Redesigning a minibinder for phosphopantetheine adenylyltransferase

The target is phosphopantetheine adenylyltransferase from a Legionellales bacterium.

Target sequence: MMKIAIFPGTFNPLTYGHINIAQRASSLFDEVIIAIAKKENEELLLTTKERLSISEDIFSEEKNITPIIFSGLVTDLAREKSSYFIIRGVRTIIDFDYESVMADMNKKLYPEIETVFLMPDEKFKNISSSLVREIAMLGGDISSFVPPSVKLALERKL

Starting binder: DDYGEDLLEEFRRNFSALMKERMKNEGMTPEEAMEELSDFAVRFGRVFLDRGSEEFAEELLKFMERLMESA

This is the structural model for those sequences.
Amino acid sequence: MMKIAIFPGTFNPLTYGHINIAQRASSLFDEVIIAIAKKENEELLLTTKERLSISEDIFSEEKNITPIIFSGLVTDLAREKSSYFIIRGVRTIIDFDYESVMADMNKKLYPEIETVFLMPDEKFKNISSSLVREIAMLGGDISSFVPPSVKLALERKL
Amino acid sequence: DDYGEDLLEEFRRNFSALMKERMKNEGMTPEEAMEELSDFAVRFGRVFLDRGSEEFAEELLKFMERLMESA
């Protein structure tokens, strides 16, 4: 049976931390779906289309990693895709506290689901989308946190 | 990604879905469903309070109150 994992998030922006998690997941599962949450507000620097396009470009050479847009419950998406696995990146104990509540709720919604927590490699553990956005808005250099295509996309917004 | 608003929105969505499932699929009153599910809200809110994020804990409380008002 094909093992399909869902890696959900806003990815605003996609960072080297996210890419590391996706690649590690791709070695554990037959397919990884990068499930980009559809969000329509001005607090997001990048539109949903931009976040999808960037992800498609970044993962274009990785045959088993597929970005998509989704809305609604991750568990409904998992059912649609015949997936039993949600991937979450955790960097800190605080991340795990939040994610464990979500994992328990997802399990009640979809009893067959399993949430798999992956930690990024040490060199990526301090990267977050919110930190990247903050540095970029202050005119700082984000090149060590995100790929060039993400950097260019953010700079166009500023 | 973001520890604040995105996590709260995801919690709201999942909690609302569980409430709806209990009320429509199992015939529970809103009060019965809330009694079964409120522990999730307590656990989620405690994470924010223990880390000093009282604003998000207050937003969570407002959500819970509005959910019961609309039921």
């Amino acid at each position: 049976m094909m093992k399909i994992a869902i890696f959900p998030g806003t990815f605003n922006p996609l960072t080297y931390g996210h890419i590391n998690i996706a690649q590690r997941a791709s070695s554990l599962f037959d397919e990884v779906i990068i499930a980009i949450a559809k969000k329509e507000n001005e607090e997001l620097l990048l539109t949903t289309k931009e976040r999808l396009s960037i992800s498609e470009d970044i993962f274009s050479e990785e045959k088993n990693i597929t970005p998509i847009i989704f809305s609604g419950l991750v568990t409904d998406l998992a059912r649609e895709k015949s997936s039993y696995f949600i991937i979450r990146g955790v960097r800190t104990i605080i991340d795990f506290d939040y994610e464990s509540v979500m994992a328990d709720m997802n399990k009640k919604l979809y009893p067959e689901i399993e949430t798999v927590f992956l930690m990024p490699d040490e060199k990526f553990k301090n990267i977050s989308s919110s930190l990247v956005r903050e540095i970029a808005m202050l005119g700082g250099d984000i090149s060590s946190f995100v790929p060039p295509s993400v950097k260019l996309a953010l700079e166009r917004k500023l | 990604d973001d520890y604040g608003e995105d996590l709260l929105e995801e919690f709201r969505r999942n909690f609302s879905a569980l409430m709806k499932e209990r009320m429509k699929n199992e015939g529970m009153t809103p009060e019965e469903a809330m009694e079964e599910l409120s522990d999730f809200a307590v656990r989620f809110g405690r994470v924010f309070l223990d880390r000093g994020s009282e604003e998000f804990a207050e937003e969570l409380l407002k959500f819970m109150e509005r959910l019961m008002e609309s039921a």

Every structure and outcome here is computed by a predictive model, and none has been measured in the lab.

1. The first variant makes the swap G4A in the binder's first helix, where Gly4 has no steady contact with the target. In this model, G4A appears to leave the binder better at binding, and the variant becomes the template. Ala4 only grazes the target's Tyr98, but its neighbors form new bonds: Tyr3 hydrogen-bonds to the target's Glu99, Asp6 does the same with Thr10, and Glu9 makes a salt bridge with Lys39. Binder Arg13 loses its packing against the target's Leu73. Alanine favors a helix far more than glycine does, so it probably steadies this end of the binder.

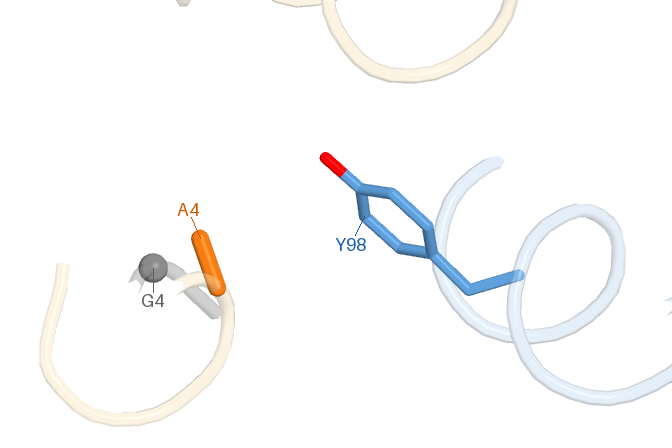
G4A beside the target's Tyr98, with the old side chain in gray, the new one in orange and the target in blue. Dashes in these pictures mark polar contacts in a single prediction; the text goes by what most predictions agree on, which may be fewer bonds.

2. Next come D2E and A17G, both in the first helix. Binder Asp2 forms a salt bridge with the target's Arg133, and Ala17 rests against Leu73 in a target loop. When you put these swaps into the binder, predicted affinity falls sharply. Glu2 keeps the bridge and adds packing against the target's Ser130 and Arg133, while Gly17 only brushes Leu73 and Leu109. Glycine removes a small hydrophobic contact and tends to loosen a helix, making it the likelier cause, though this pair alone cannot settle that.

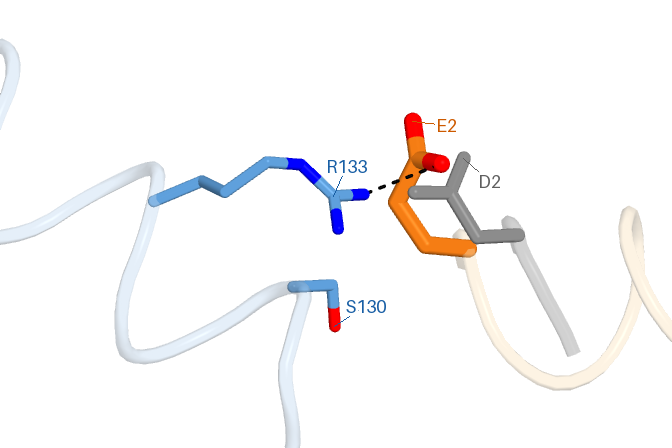
D2E with the target's Ser130 and Arg133.

3. This variant takes D2E by itself, lengthening the acidic side chain that pairs with the target's Arg133. Predicted binding holds, and the template stays as it is. Glu2 makes the same salt bridge, so either acid seems to serve. That points to A17G as the main source of the previous loss.

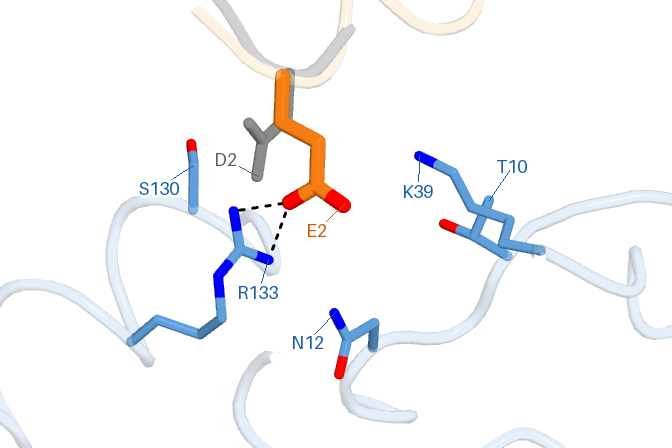
D2E near the target's Lys39, Ser130 and Arg133.

4. Now D2V is paired with R22I. Binder Asp2 bridges to the target's Arg133, while Arg22, late in the first helix, sits near the target's Lys108, another positive charge. Under these swaps, the modelled interface becomes weaker. Val2 hardly reaches Arg133, Ile22 has no steady contact, and binder Leu37 now leans on Lys108. Losing the salt bridge may outweigh any relief from charge repulsion, although both new residues are also beta-branched, a shape that helices accommodate less easily.

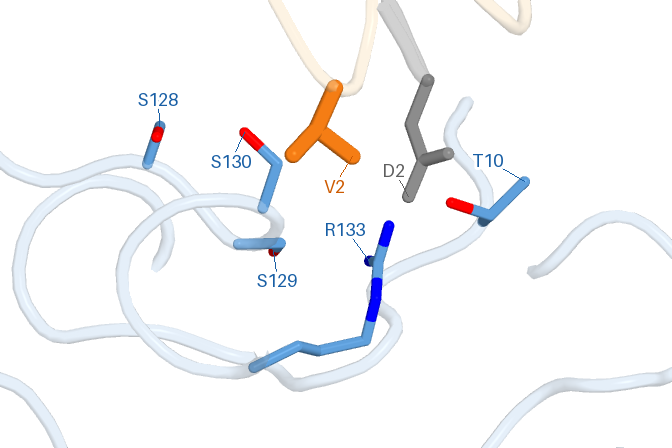
D2V near the target's Ser130 and Arg133.

5. The swaps here are L7T and E21Y, both in the first helix. Binder Leu7 lies against the target's Tyr98, and Glu21 just skims Lys108 and Leu109. I'd call this pair a heavy loser for predicted binding. Thr7 is almost out of touch with Tyr98, and Tyr21 finds no steady partner. Threonine is shorter and more polar than leucine, so poorer coverage of the aromatic ring is a plausible cause, though Tyr21 may share the blame.

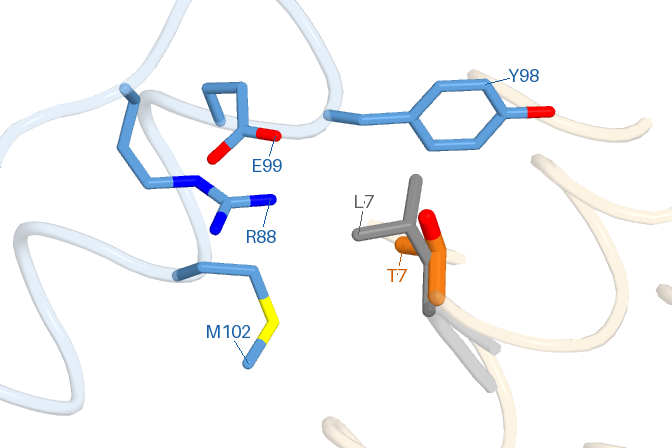
L7T with the target's Arg88, Tyr98, Glu99 and Met102.

6. This variant combines Y3H and N14F. Binder Tyr3 packs against the target's Asp95 and hydrogen-bonds to Glu99. Asn14, midway along the first helix, nestles among the target's Met102, Met105 and Leu109 and hydrogen-bonds to Asn106. In this model, the pair appears to leave the binder much worse at binding. His3 bonds to Asp95 instead of Glu99. Phe14 spreads its packing to the target's Leu73 but cannot make the Asn106 hydrogen bond, and binder Asp6 loses its bonds to the target's Thr10 and Lys39. Added hydrophobic bulk apparently fails to replace these polar contacts, though the two swaps cannot be judged separately.

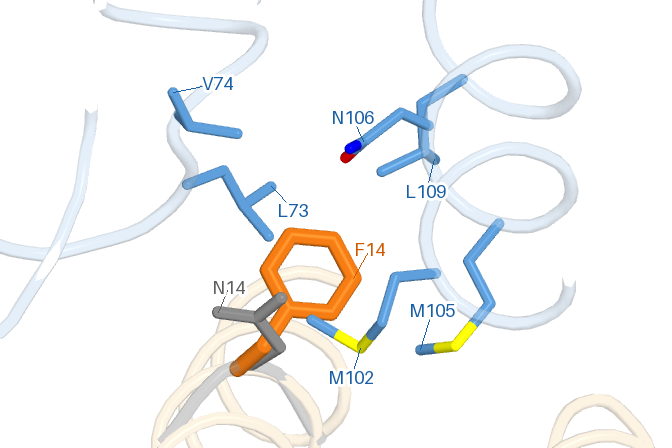
N14F among the target's Leu73, Met102, Met105, Asn106 and Leu109, with the old binder laid onto the new pose.

7. E21M replaces a binder glutamate that only lightly touches the target's Lys108 and Leu109. When you put it into the binder, predicted affinity holds, so the template keeps Glu21. Met21 does settle against Leu109, but a contact at the rim of the interface may bury too little surface to matter.

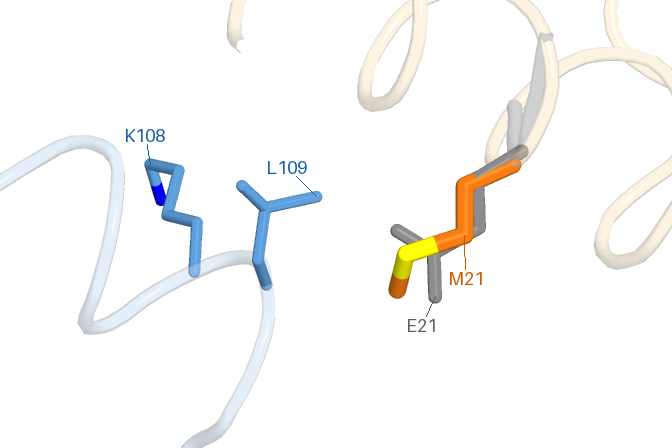
E21M beside the target's Lys108 and Leu109.

8. Y3W and D6F both sit near the start of the first helix. Binder Tyr3 contacts the target's Asp95 and hydrogen-bonds to Glu99, while Asp6 hydrogen-bonds to Thr10 and forms a salt bridge with Lys39. Predicted binding with this pair worsens greatly. Trp3 lies against the target's Asp95 and Tyr98, and Phe6 against Gly9 and Thr10, but the polar bonds are gone. Large rings may fit poorly in this charged corner. As with histidine, replacing Tyr3 gives up the bond to Glu99, though again a second swap clouds the comparison.

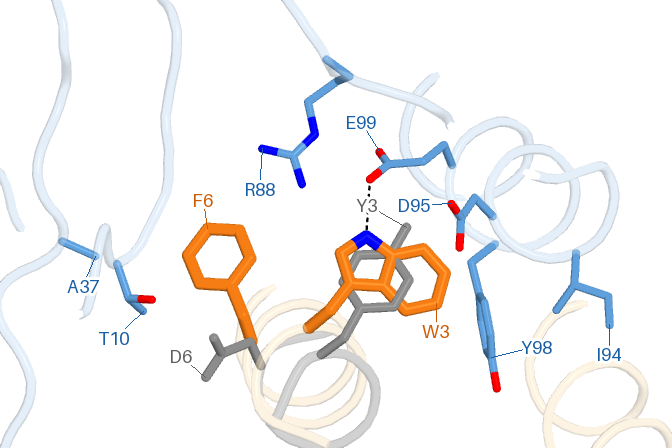
Y3W and D6F near the target's Thr10, Asp95, Tyr98 and Glu99.

9. R22L removes the binder arginine that sits close to the target's positively charged Lys108. Under this swap, the modelled interface becomes neither stronger nor weaker, and the template is unchanged. Leu22 makes no steady contact, and binder Leu37 again meets Lys108. The repulsion was probably mild. Since the binder can spare Arg22, the lost Asp2 salt bridge looks a likelier explanation for variant 4, though isoleucine and leucine need not behave alike.

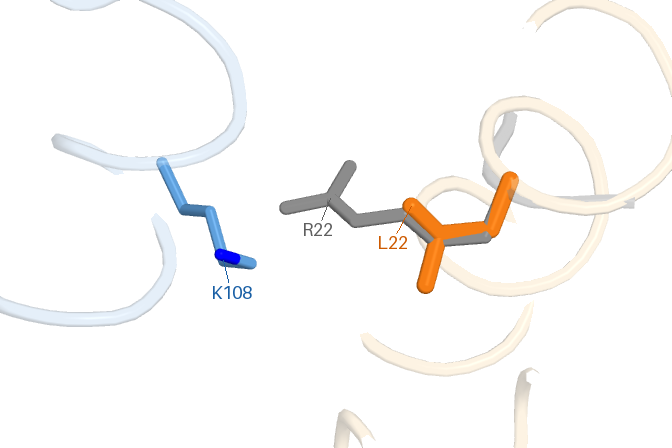
R22L near the target's Lys108.

10. This variant joins D6L with F44L. Binder Asp6 bonds to the target's Thr10 and Lys39, and Phe44, in the second helix, covers Tyr98, Val101 and Met102. I'd call the pair neutral for predicted binding, and it is not kept. Leu6 packs against the same loop residues that aspartate bonded to, while Leu44 retains Tyr98 and Met102 but loses Val101. Unless the swaps offset each other, Asp6's polar bonds are replaceable, which suggests that variant 8 suffered from Trp3 or from the bulk of Phe6.

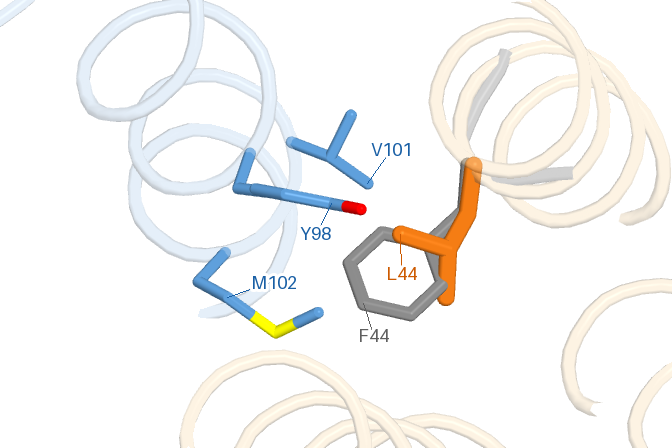
F44L with the target's Tyr98, Val101 and Met102.

11. R51Y changes a residue near the end of the binder's second helix, where arginine lies across the target's Ile94 and Tyr98. In this model, R51Y appears to leave the binder no better or worse at binding, so the template stands. Tyr51 stays against Ile94 and hydrogen-bonds to the target's Asp97, while binder Phe40 slips away from Val101. One large side chain seems to do about as well as the other.

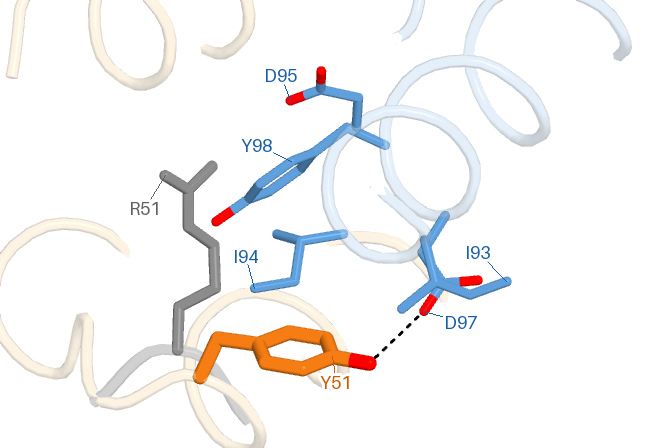
R51Y near the target's Ile94, Asp97 and Tyr98.

12. Here R22L returns alongside R51A. Binder Arg22 sits near the target's Lys108, and Arg51 rests on Ile94 and Tyr98. When you put both swaps into the binder, predicted affinity rises, and this variant becomes the template. Leu22 again has no steady partner, binder Leu37 packs against Lys108, and Ala51 only grazes Ile94 and Tyr98. Because R22L alone was neutral, the gain probably comes from R51A or from the combination. The contacts do not explain it, but a small residue may let the helix settle more easily than arginine or tyrosine does.

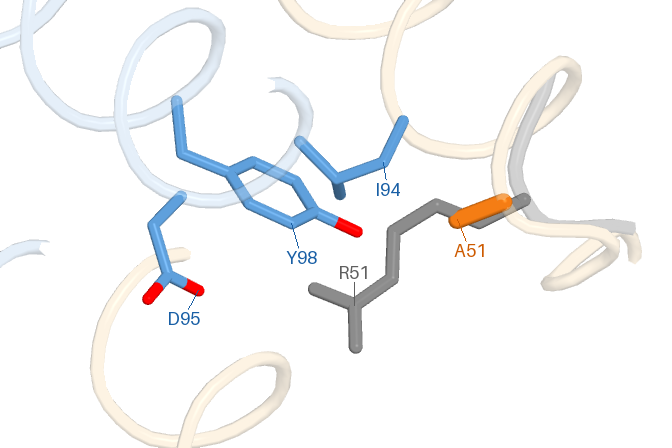
R51A near the target's Ile94, Asp95 and Tyr98.

13. A4S adds a hydroxyl to binder Ala4, which lightly touches the target's Tyr98. Predicted binding worsens sharply. Ser4 makes the same faint contact, so the contacts offer no explanation. Serine, like the original glycine, is a poorer helix former than alanine, which fits the idea that this position mainly supports the binder's own shape.

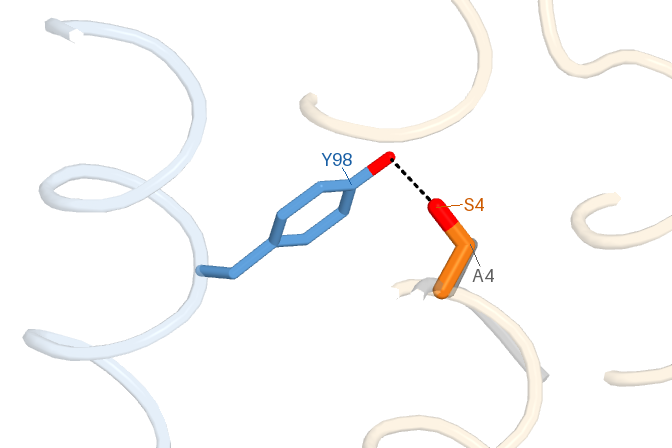
A4S beside the target's Tyr98.

14. L37Y and R43Y both lie in the second helix. Binder Leu37 packs against the target's Lys108, while Arg43 lies along Val101 and forms a salt bridge with Asp104. Under these swaps, the modelled interface becomes weaker. Each tyrosine keeps its predecessor's packing partner, but uncharged Tyr43 cannot make the bridge. That is the most visible loss and a likely cause, although extra bulk at position 37 could contribute.

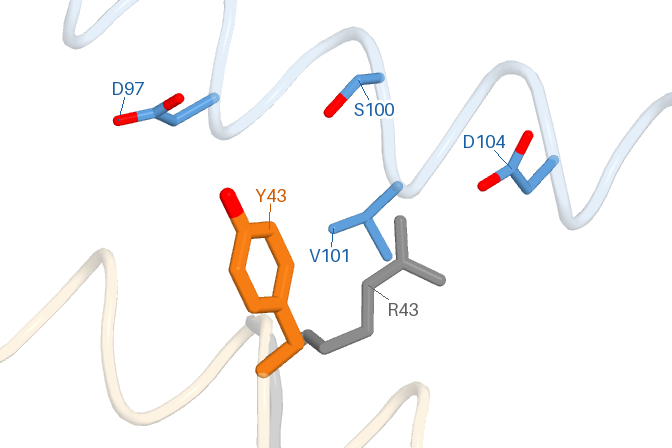
R43Y with the target's Asp97, Val101 and Asp104.

15. E21M is now tried on the updated template, where binder Glu21 just brushes the target's Leu109. I'd call it neutral for predicted binding once more, and it is not carried forward. This time Met21 only skims the target's Lys108, supporting the view that position 21 is peripheral.

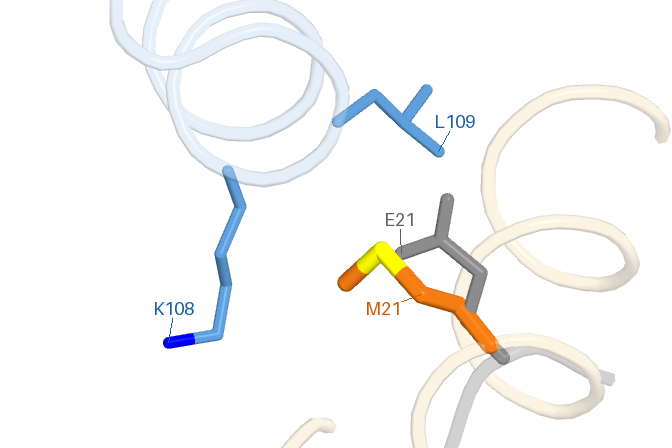
E21M near the target's Lys108 and Leu109.

16. The next swaps are A17P and F44Y. Binder Ala17 rests on the target's Leu73, and Phe44 covers Tyr98, Val101 and Met102. In this model, the pair appears to leave the binder far worse at binding. The binder shifts on the target: Pro17 still meets Leu73, but Tyr44 keeps only Val101. Despite some new contacts from binder Asp2 and Tyr3, Phe11 loses the target's Met102, Arg13 loses Gly72, and Asn14 loses Met105. Proline lacks the backbone NH that a helix relies on and may distort this one, while tyrosine's hydroxyl may be unwelcome in a hydrophobic patch. Either could be responsible.

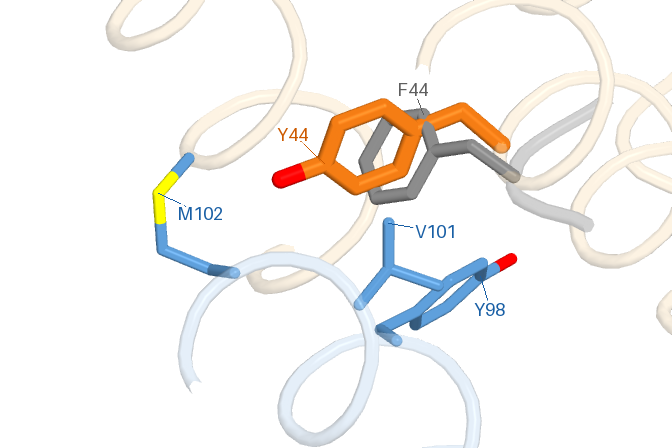
F44Y with the target's Tyr98, Val101 and Met102.

17. This variant pairs L7K with E21M. Binder Leu7 lies against the target's Tyr98, and Glu21 faintly touches Leu109. When you put these swaps into the binder, predicted affinity holds, and the template is unchanged. Met21 grazes the target's Lys108. Lys7 packs along the target's Tyr98 and Glu99 and forms a salt bridge with Glu99, but it also approaches the positively charged Arg88. Those charge effects may cancel, while lysine's long carbon chain covers Tyr98 in a way that threonine did not.

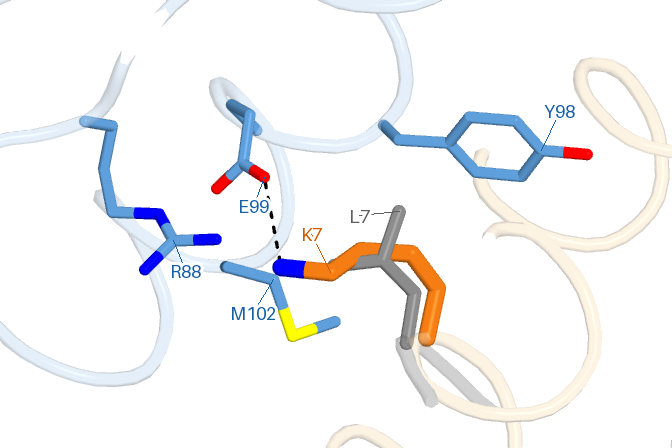
L7K with the target's Arg88, Tyr98, Glu99 and Met102.

The best design overall is variant 12, which carries G4A, R22L and R51A. It is predicted to bind far better than the starting binder, and the model is confident in its interface.

Final binder: DDYAEDLLEEFRRNFSALMKELMKNEGMTPEEAMEELSDFAVRFGRVFLDAGSEEFAEELLKFMERLMESA

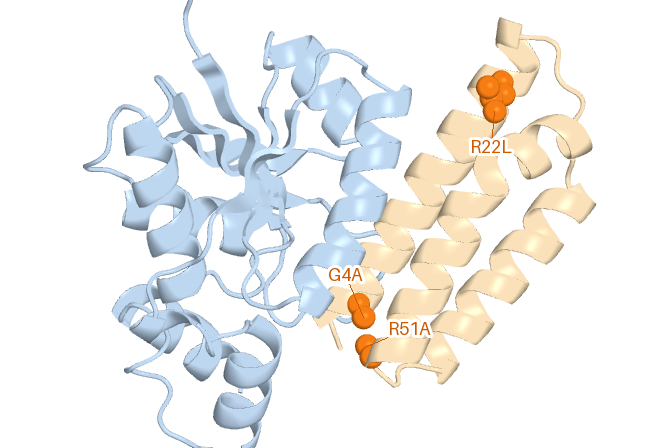
The whole final complex, with the target in pale blue, the binder in pale orange and the side chains that differ from the start as orange spheres.

What does this target want from a binder? The predictions favor hydrophobic coverage of its helical face at Tyr98, Val101, Met102, Met105 and Leu109, along with the carbon chain of Lys108. Binder Leu7, Phe11, Phe15, Leu18, Leu37, Phe40, Phe44, Val47 and Phe48 supply it, though many of these were never varied. Position 7 seems to need enough length to cover Tyr98, with leucine or lysine serving, and position 44 appears to accept leucine as well as phenylalanine.

Around that face, the predictions favor well-placed polar partners: an acid at binder position 2 for the target's Arg133, Tyr3 for Glu99, Asn14 for Asn106, and Arg43 for Asp104. The evidence for these comes largely from paired swaps, so their individual importance is uncertain. Position 6 seems to tolerate aspartate or leucine, and positions 21 and 22 appear to offer little on their own.

Finally, the predictions favor alanine at binder positions 4, 17 and, alongside Leu22, 51. They argue against glycine or serine at position 4, glycine or proline at 17, and trading polar bonds for aromatic bulk. In this model, the gains come with small, helix-friendly residues that hardly touch the target themselves.